The target is a BrnT family toxin from Coriobacteriales.

Target sequence: MKEDYEFEWDSEKAKTNSHKHGISFPEAETIWDDPQALEVHLVSDPEDRWAIIGRTAKDCYLTAIFTWRDSRIRIISARKSTKKEIDSYEKYQ

Starting minibinder sequence: QKELRRFSGKYAPGLHSFLFSIISSIRKRKEEKGEEVNEEEVEDEGVKELVDYLKKRNIYVTAEDLEKYRKRQVGPPEEYRDKVMEKLIKLLKQ

Predicted starting complex, target first:
């Protein structure tokens, strides 16, 4: 009933992601606070998967891969955005 | 203690993907049961589910916010996105 967090993830994946990319999943949550965030639909099968590109609280561009599990955002991976992704973010679409 | 919450951001960058995820889930459940899938019905059900979710949690989203974010998506065909968003905005105004 009460929900303290709207995010979830696999703890082992979070550790691997942090070692590989230097990005924590808690830090990646702040991408969703960016009103200019760009969502990209990636695949539908076996479940919908999305990328979100946005600025964090530290004004760093991050890209997170995620899916919805009921009403929670499940973060699958997070990394610094590529230049192409930043260019896409900055284009007015 | 109850508190006002915005959904993952007050301009709802995640709200559109959430809506399409709800619609996708409804479609998949009907397919798994062997039911015929009527896309208009599935879309209507998904929009209603999102509106009920927001009301239950005292989360607010304005039509103006949705319009601003509508253009910040790359994915489902634009005509389809616009149609579903129109349904959502109509229900939010009730």
């Amino acid at each position: 009933m009460k929900e303290d967090y709207e995010f979830e993830w696999d703890s082992e994946k979070a550790k691997t992601n942090s070692h590989k990319h230097g990005i924590s999943f808690p830090e990646a949550e702040t991408i969703w606070d960016d009103p200019q965030a760009l969502e990209v639909h990636l695949v539908s099968d076996p479940e919908d998967r999305w990328a979100i590109i946005g600025r964090t609280a530290k004004d760093c561009y991050l890209t997170a891969i995620f899916t919805w599990r009921d009403s929670r955002i499940r973060i699958i991976s997070a990394r610094k955005s590529t230049k192409k992704e930043i260019d896409s973010y900055e284009k007015y679409q | 203690q109850k508190e006002l919450r915005r959904f993952s951001g007050k301009y709802a960058p995640g709200l559109h993907s959430f809506l399409f995820s709800i619609i996708s889930s409804i479609r998949k459940r009907k397919e798994e049961k062997g039911e015929e899938v009527n896309e208009e019905e599935v879309e209507d059900e998904g929009v209603k589910e999102l509106v009920d979710y927001l009301k239950k949690r005292n989360i607010y989203v304005t039509a103006e916010d949705l319009e601003k974010y509508r253009k910040r998506q790359v994915g489902p065909p634009e005509e389809y996105r616009d149609k579903v968003m129109e349904k959502l905005i109509k229900l939010l105004k009730q």

All structures and binding changes here come from a model's assessment of predicted interfaces, not from measurement.

## Mutant 1

Problem: How does Y11F/P13Y/S17Y, in helix 1, compare with the starting binder?

Solution: Predicted affinity falls sharply, and no reliable pose emerges. Originally, P13 rests against target W32 and A37, while S17 hydrogen-bonds to target E39 and W68 beside W50 and F66. Bulky tyrosines may overcrowd these sites, though the three replacements are not separated. The starting binder remains the current lead.

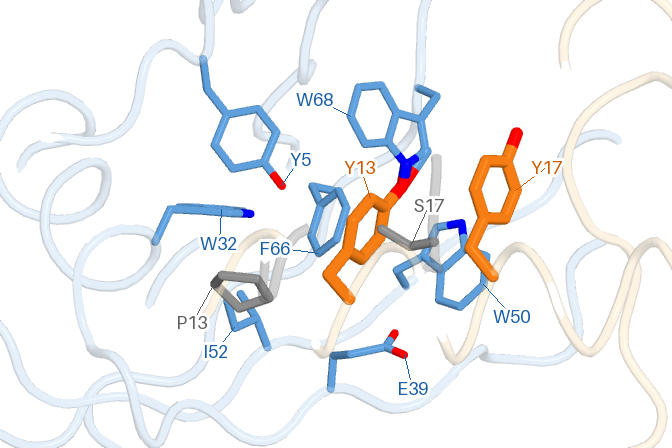
P13Y and S17Y, with old side chains gray and new ones orange, are shown with target residues in blue, including W32, E39, W50 and W68. In every panel, a dashed line is a polar contact in that particular model; a bond that most other predictions lack is treated as absent in the text.

## Mutant 2

Problem: What does L15I do in helix 1?

Solution: Predicted affinity is essentially unchanged, so L15 stays. Leucine has no consistent target contact, and isoleucine only grazes target Y5, suggesting that its different branching matters little here.

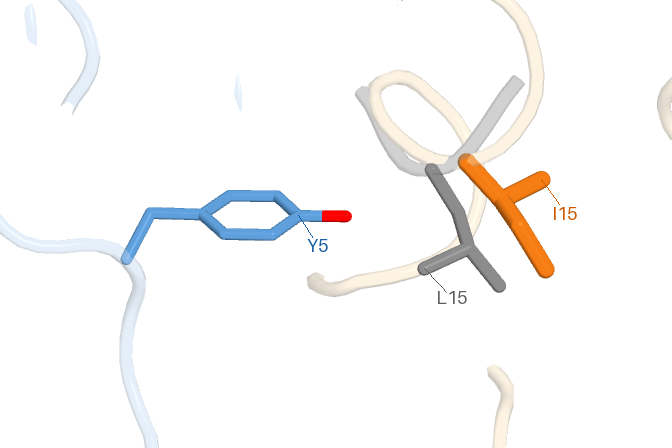
L15I is shown with target Y5.

## Mutant 3

Problem: What follows from R6K/S8N/F18L, spanning the opening loop and helix 1?

Solution: The modelled interaction gets weaker, and the current lead stands. F18 lies against target W68 and S71, whereas leucine reaches only W68. Binder S17 also loses its backbone hydrogen bond to target E39. The loop positions hardly engage the target, so losing the aromatic ring is a plausible cause.

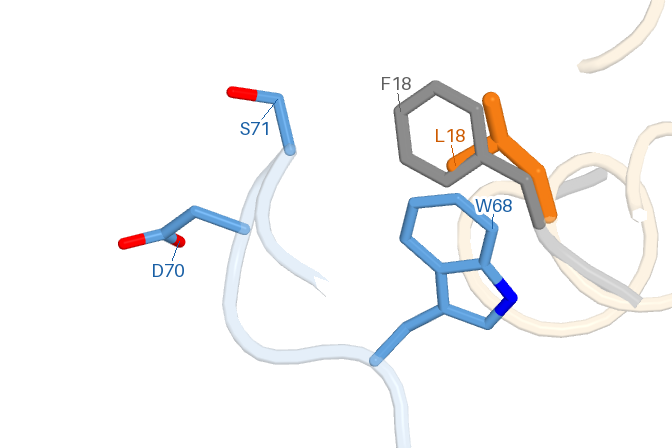
F18L appears with target W68, D70 and S71.

## Mutant 4

Problem: How does R6Q/F7L/S17G fare in the same region?

Solution: It is strongly disfavored by the calculation, which finds no dependable pose. Binder R6 and F7 have no stable target contacts to lose. Glycine, however, removes the S17 hydroxyl beside target E39 and W68 and may loosen the helix, making it the likeliest cause.

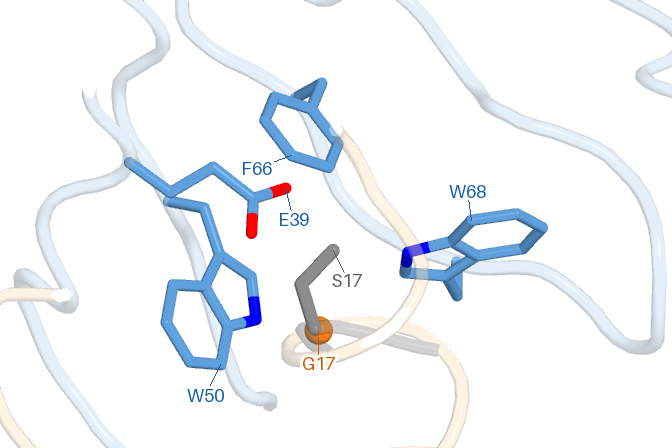
S17G is drawn among target E39, W50, F66 and W68.

## Mutant 5

Problem: What is the effect of S24I, farther along helix 1?

Solution: Predicted affinity falls steeply, and the binder cannot be placed with confidence. S24 hydrogen-bonds to target D48. Isoleucine cannot make that side-chain bond and would put nonpolar bulk beside a carboxylate, which probably explains why one replacement costs so much. S24 stays.

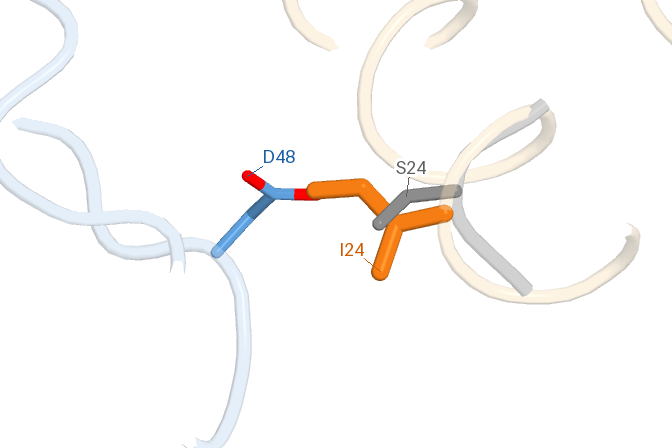
S24I is overlaid on the earlier pose beside target D48.

## Mutant 6

Problem: Does R5K, in the opening loop, change anything?

Solution: The modelled interaction holds about level, and R5 stays. Arginine brushes target E3 and E6, while lysine brushes target D4. Either keeps a positive charge near this acidic stretch.

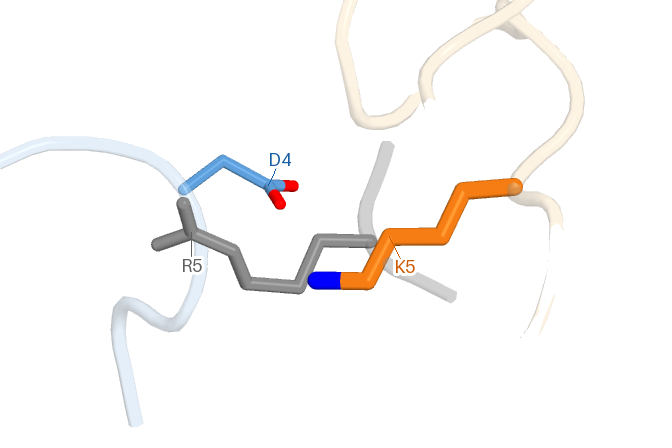
R5K appears near target D4, with the old binder overlaid on the new pose.

## Mutant 7

Problem: What happens with Y69R in helix 3?

Solution: Predicted affinity rises, making this the current lead. Tyrosine's hydrogen bond to target E39 gives way to bonds with the backbone of target P35 and A37. Arginine's reach and multiple donors seem well suited to this loop's carbonyls. Binder R72 also gains contact with target Q93.

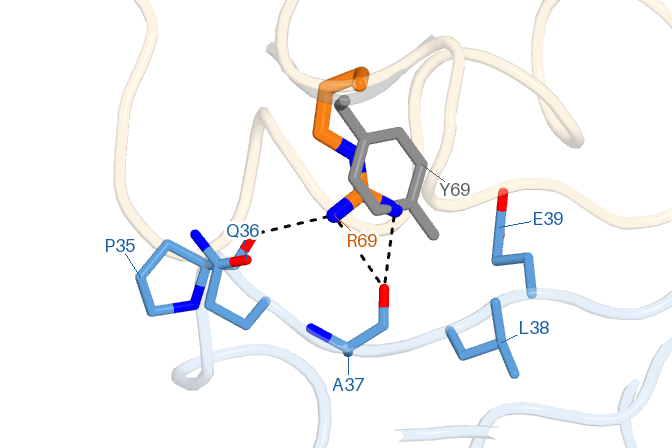
Y69R is shown along target P35 through E39.

## Mutant 8

Problem: How does K71M, in the loop after helix 3, compare?

Solution: The modelled interaction gets weaker, so K71 stays. Lysine skims target L38 and Y92, and methionine only Y92. Losing a positive charge near an acidic target may matter, but these faint contacts do not explain the result.

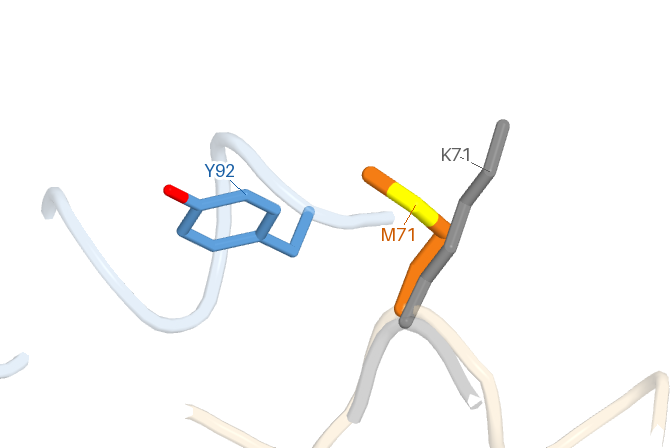
K71M is drawn with target Y92.

## Mutant 9

Problem: What does P13I/F18H/Y53F do across helices 1 and 2?

Solution: The combination is favored by the calculation and becomes the current lead. I13 keeps proline's contact with target W32 and trades A37 for D33 and P35, perhaps filling that surface better. H18 preserves a ring against target W68 and S71, and F53 still meets S71. Binder S21 gains a hydrogen bond to target W50, and binder R57 a salt bridge to target E6. This mutant alone cannot apportion the credit.

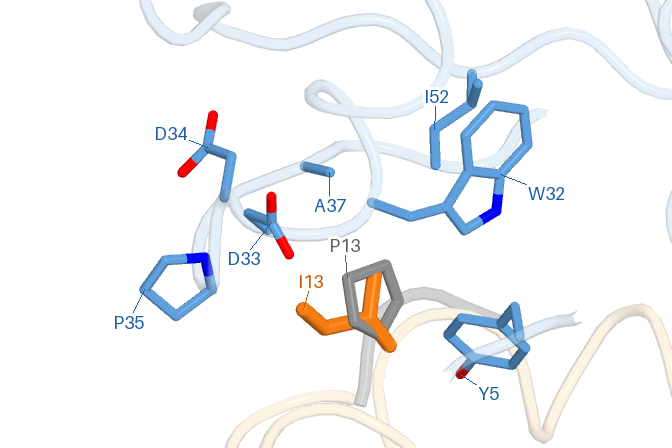
P13I appears with target residues including W32, D33, P35 and A37.

## Mutant 10

Problem: What comes of H16F/V61A, in helix 1 and the loop after helix 2?

Solution: Predicted affinity falls, and neither replacement is kept. H16 rests on target W50, but phenylalanine merely grazes target E39. Backbone hydrogen bonds from binder K10 and G14 to target Y5 also disappear. Position 61 has no lasting target contact, though alanine could affect the binder's own packing.

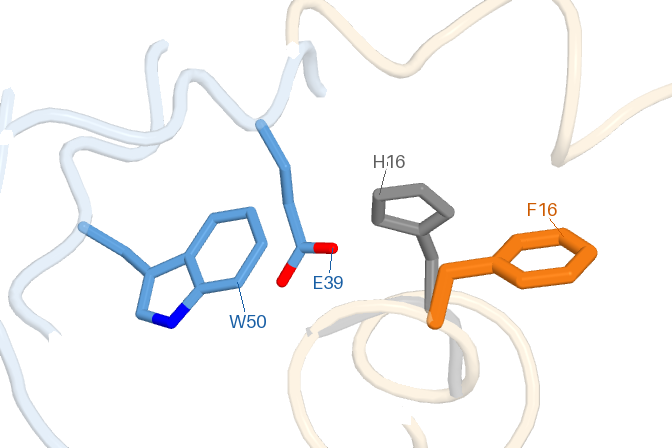
H16F is shown with target E39 and W50.

## Mutant 11

Problem: How does A12M/P77G/D82E, in helix 1, a loop and helix 4, perform?

Solution: The calculation disfavors it, leaving the current lead in place. A12's light touch on target Y5 vanishes, and none of the new residues steadily meets the target. Binder K10 loses its bond to target Y5, and binder H16 leaves target W50, suggesting an indirect effect on how helix 1 sits.

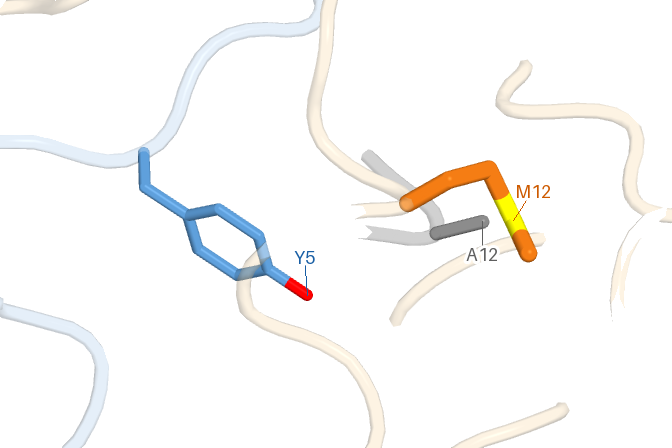
A12M is drawn with target Y5.

## Mutant 12

Problem: What results from R5I/S17V/K28R, in the opening loop and helix 1?

Solution: The modelled interaction gets much weaker, and the mutant is dropped. V17 still fits against the target's aromatic residues but loses serine's hydrogen bonds to target E39 and W68. I5 forfeits a salt bridge to target E3. R28 bonds to the target backbone at P46, where lysine also reaches S44. All three polar losses may contribute.

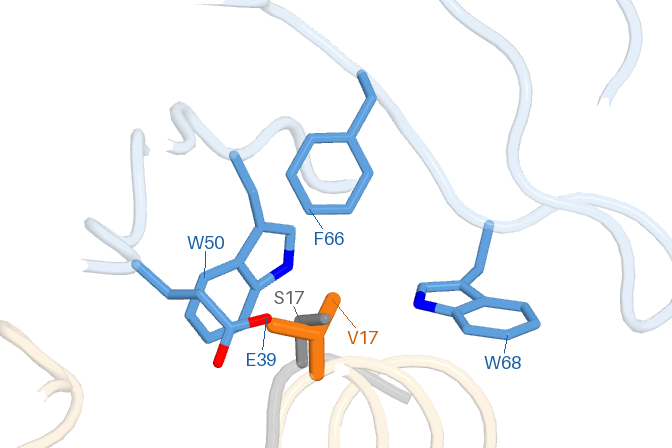
S17V appears among target E39, W50, F66 and W68.

## Mutant 13

Problem: How does S17Q/R72Y/Q73Y, in helix 1 and the loop after helix 3, fare?

Solution: Predicted affinity falls far below the current lead's. Q17 keeps a hydrogen bond to target E39 but none to W68. Y72 retains backbone pairing with target E39 but loses arginine's bonds to the backbone of target Q36, Y89 and Y92. New contact between Y73 and target W50 apparently cannot compensate.

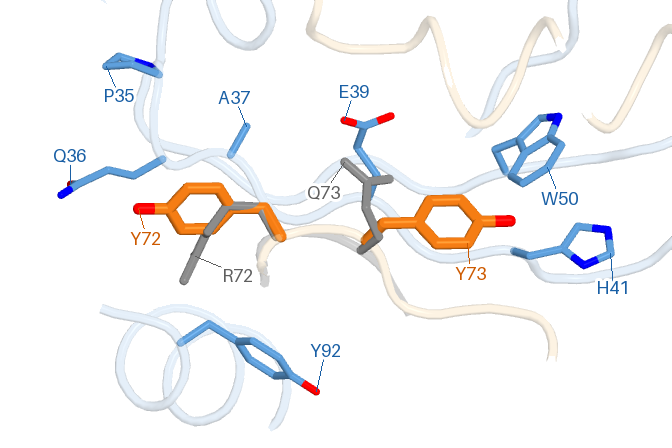
R72Y and Q73Y are shown with target residues including Q36, E39, W50 and Y92.

## Mutant 14

Problem: What is the effect of F7L/K55R, in the opening loop and helix 2?

Solution: The modelled interaction gets stronger, and this becomes the current lead. Neither position steadily touches the target before or after, so direct contacts offer no explanation. The start of helix 1 may settle differently: binder K10 moves its backbone hydrogen bond from target Y5 to D4 and gains packing against target F7 and W32.

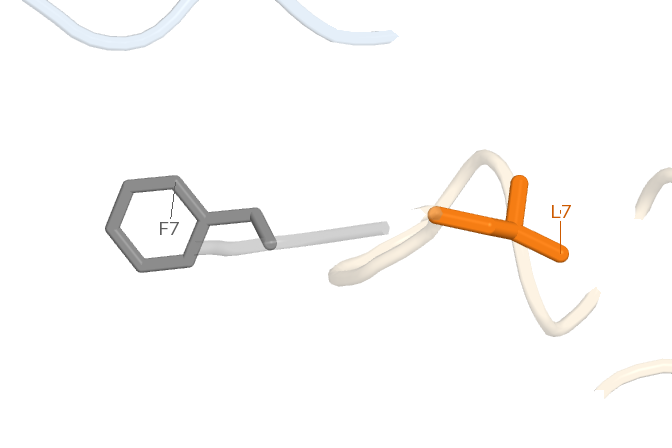
F7L is shown with the old binder overlaid on the new pose and no target residue near enough to draw.

## Mutant 15

Problem: What happens when I13P restores the original residue in helix 1?

Solution: Predicted affinity falls, so I13 stays. Proline touches target W32 and A37 instead of W32 and P35, and binder K10 and Y11 lose backbone hydrogen bonds to target D4. This reversal isolates a benefit of isoleucine in the current lead, perhaps from better packing or a less constrained backbone.

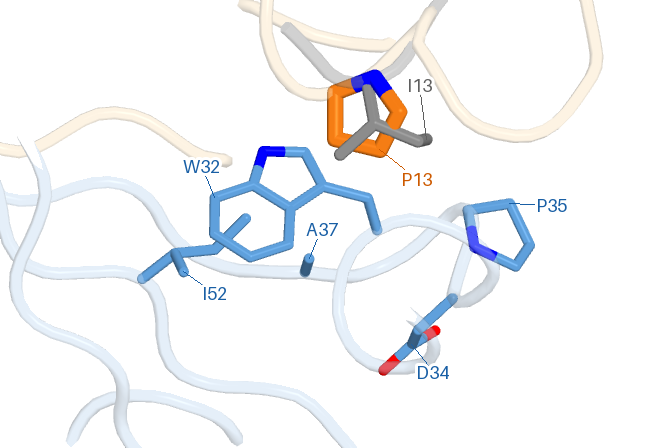
I13P appears with target W32, D34, P35, A37 and I52.

## Mutant 16

Problem: What does K10N/R72V do in helix 1 and the loop after helix 3?

Solution: The pair is heavily disfavored by the calculation and is not kept. N10 lacks lysine's salt bridge to target D33 and its packing against target D4, F7 and W32. V72 still pairs with the target E39 backbone, but its side chain cannot bond to target Q36, Y89 or Y92. The pose shifts, plausibly because two separate anchors loosen together.

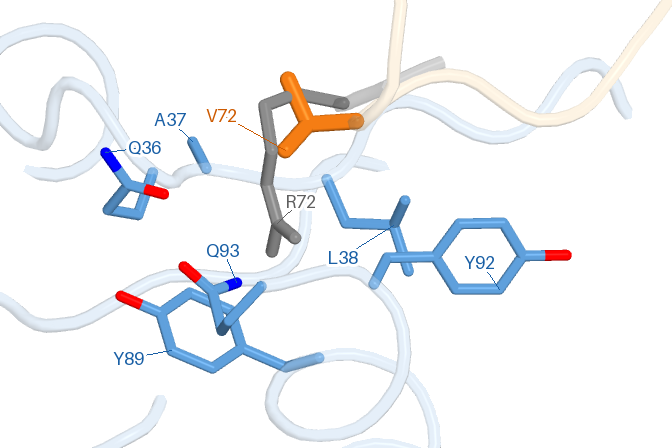
R72V is drawn with target residues including Q36, L38, Y89 and Y92.

## Mutant 17

Problem: How does V74A, in that same loop, compare?

Solution: The modelled interaction gets weaker, and V74 stays. Alanine preserves the backbone hydrogen bonds with target E39 and H41 and the contact with V40, but no longer reaches target L38 or Y92. Valine's branches appear to supply useful hydrophobic packing.

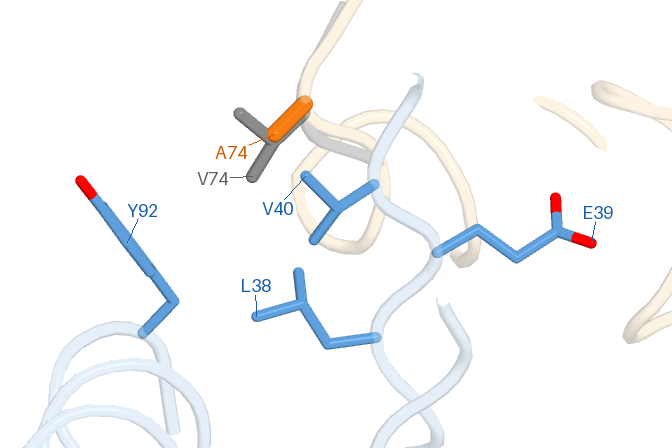
V74A is shown with target L38, E39, V40 and Y92.

## The resulting design

Mutant 14 is the best overall. It carries F7L/P13I/F18H/Y53F/K55R/Y69R and has a confidently modelled interface, with predicted affinity far above the starting binder's.

Final sequence: QKELRRLSGKYAIGLHSHLFSIISSIRKRKEEKGEEVNEEEVEDEGVKELVDFLRKRNIYVTAEDLEKRRKRQVGPPEEYRDKVMEKLIKLLKQ

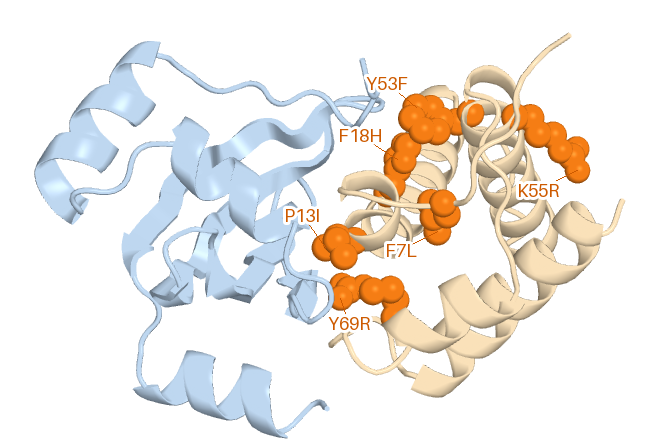
The final complex shows the target in pale blue and the binder in pale orange, with side chains that differ from the start as orange spheres.

## What this target wants

Along binder helix 1, the predictions favor hydrophobic I13 against target W32 and P35, and small, polar S24 beside target D48. Evidence from combined replacements also supports positively charged K10 near target D33, a ring at position 18 against target W68, and S17 bonding to target E39 and W68. Every mutant that replaces S17 fares far worse in the calculation, although each carries other changes.

In helix 3 and the following loop, the predictions favor arginines at 69 and 72 donating hydrogen bonds to the target backbone, and lysine over methionine at 71. Binder positions 72 and 74 pair with the target strand at E39 and H41, while V74 adds nonpolar contact with target L38, V40 and Y92.

The calculations argue against replacing the serines at 17 and 24, removing the long, positively charged side chains at 10 and 72, restoring proline at 13, or trimming V74.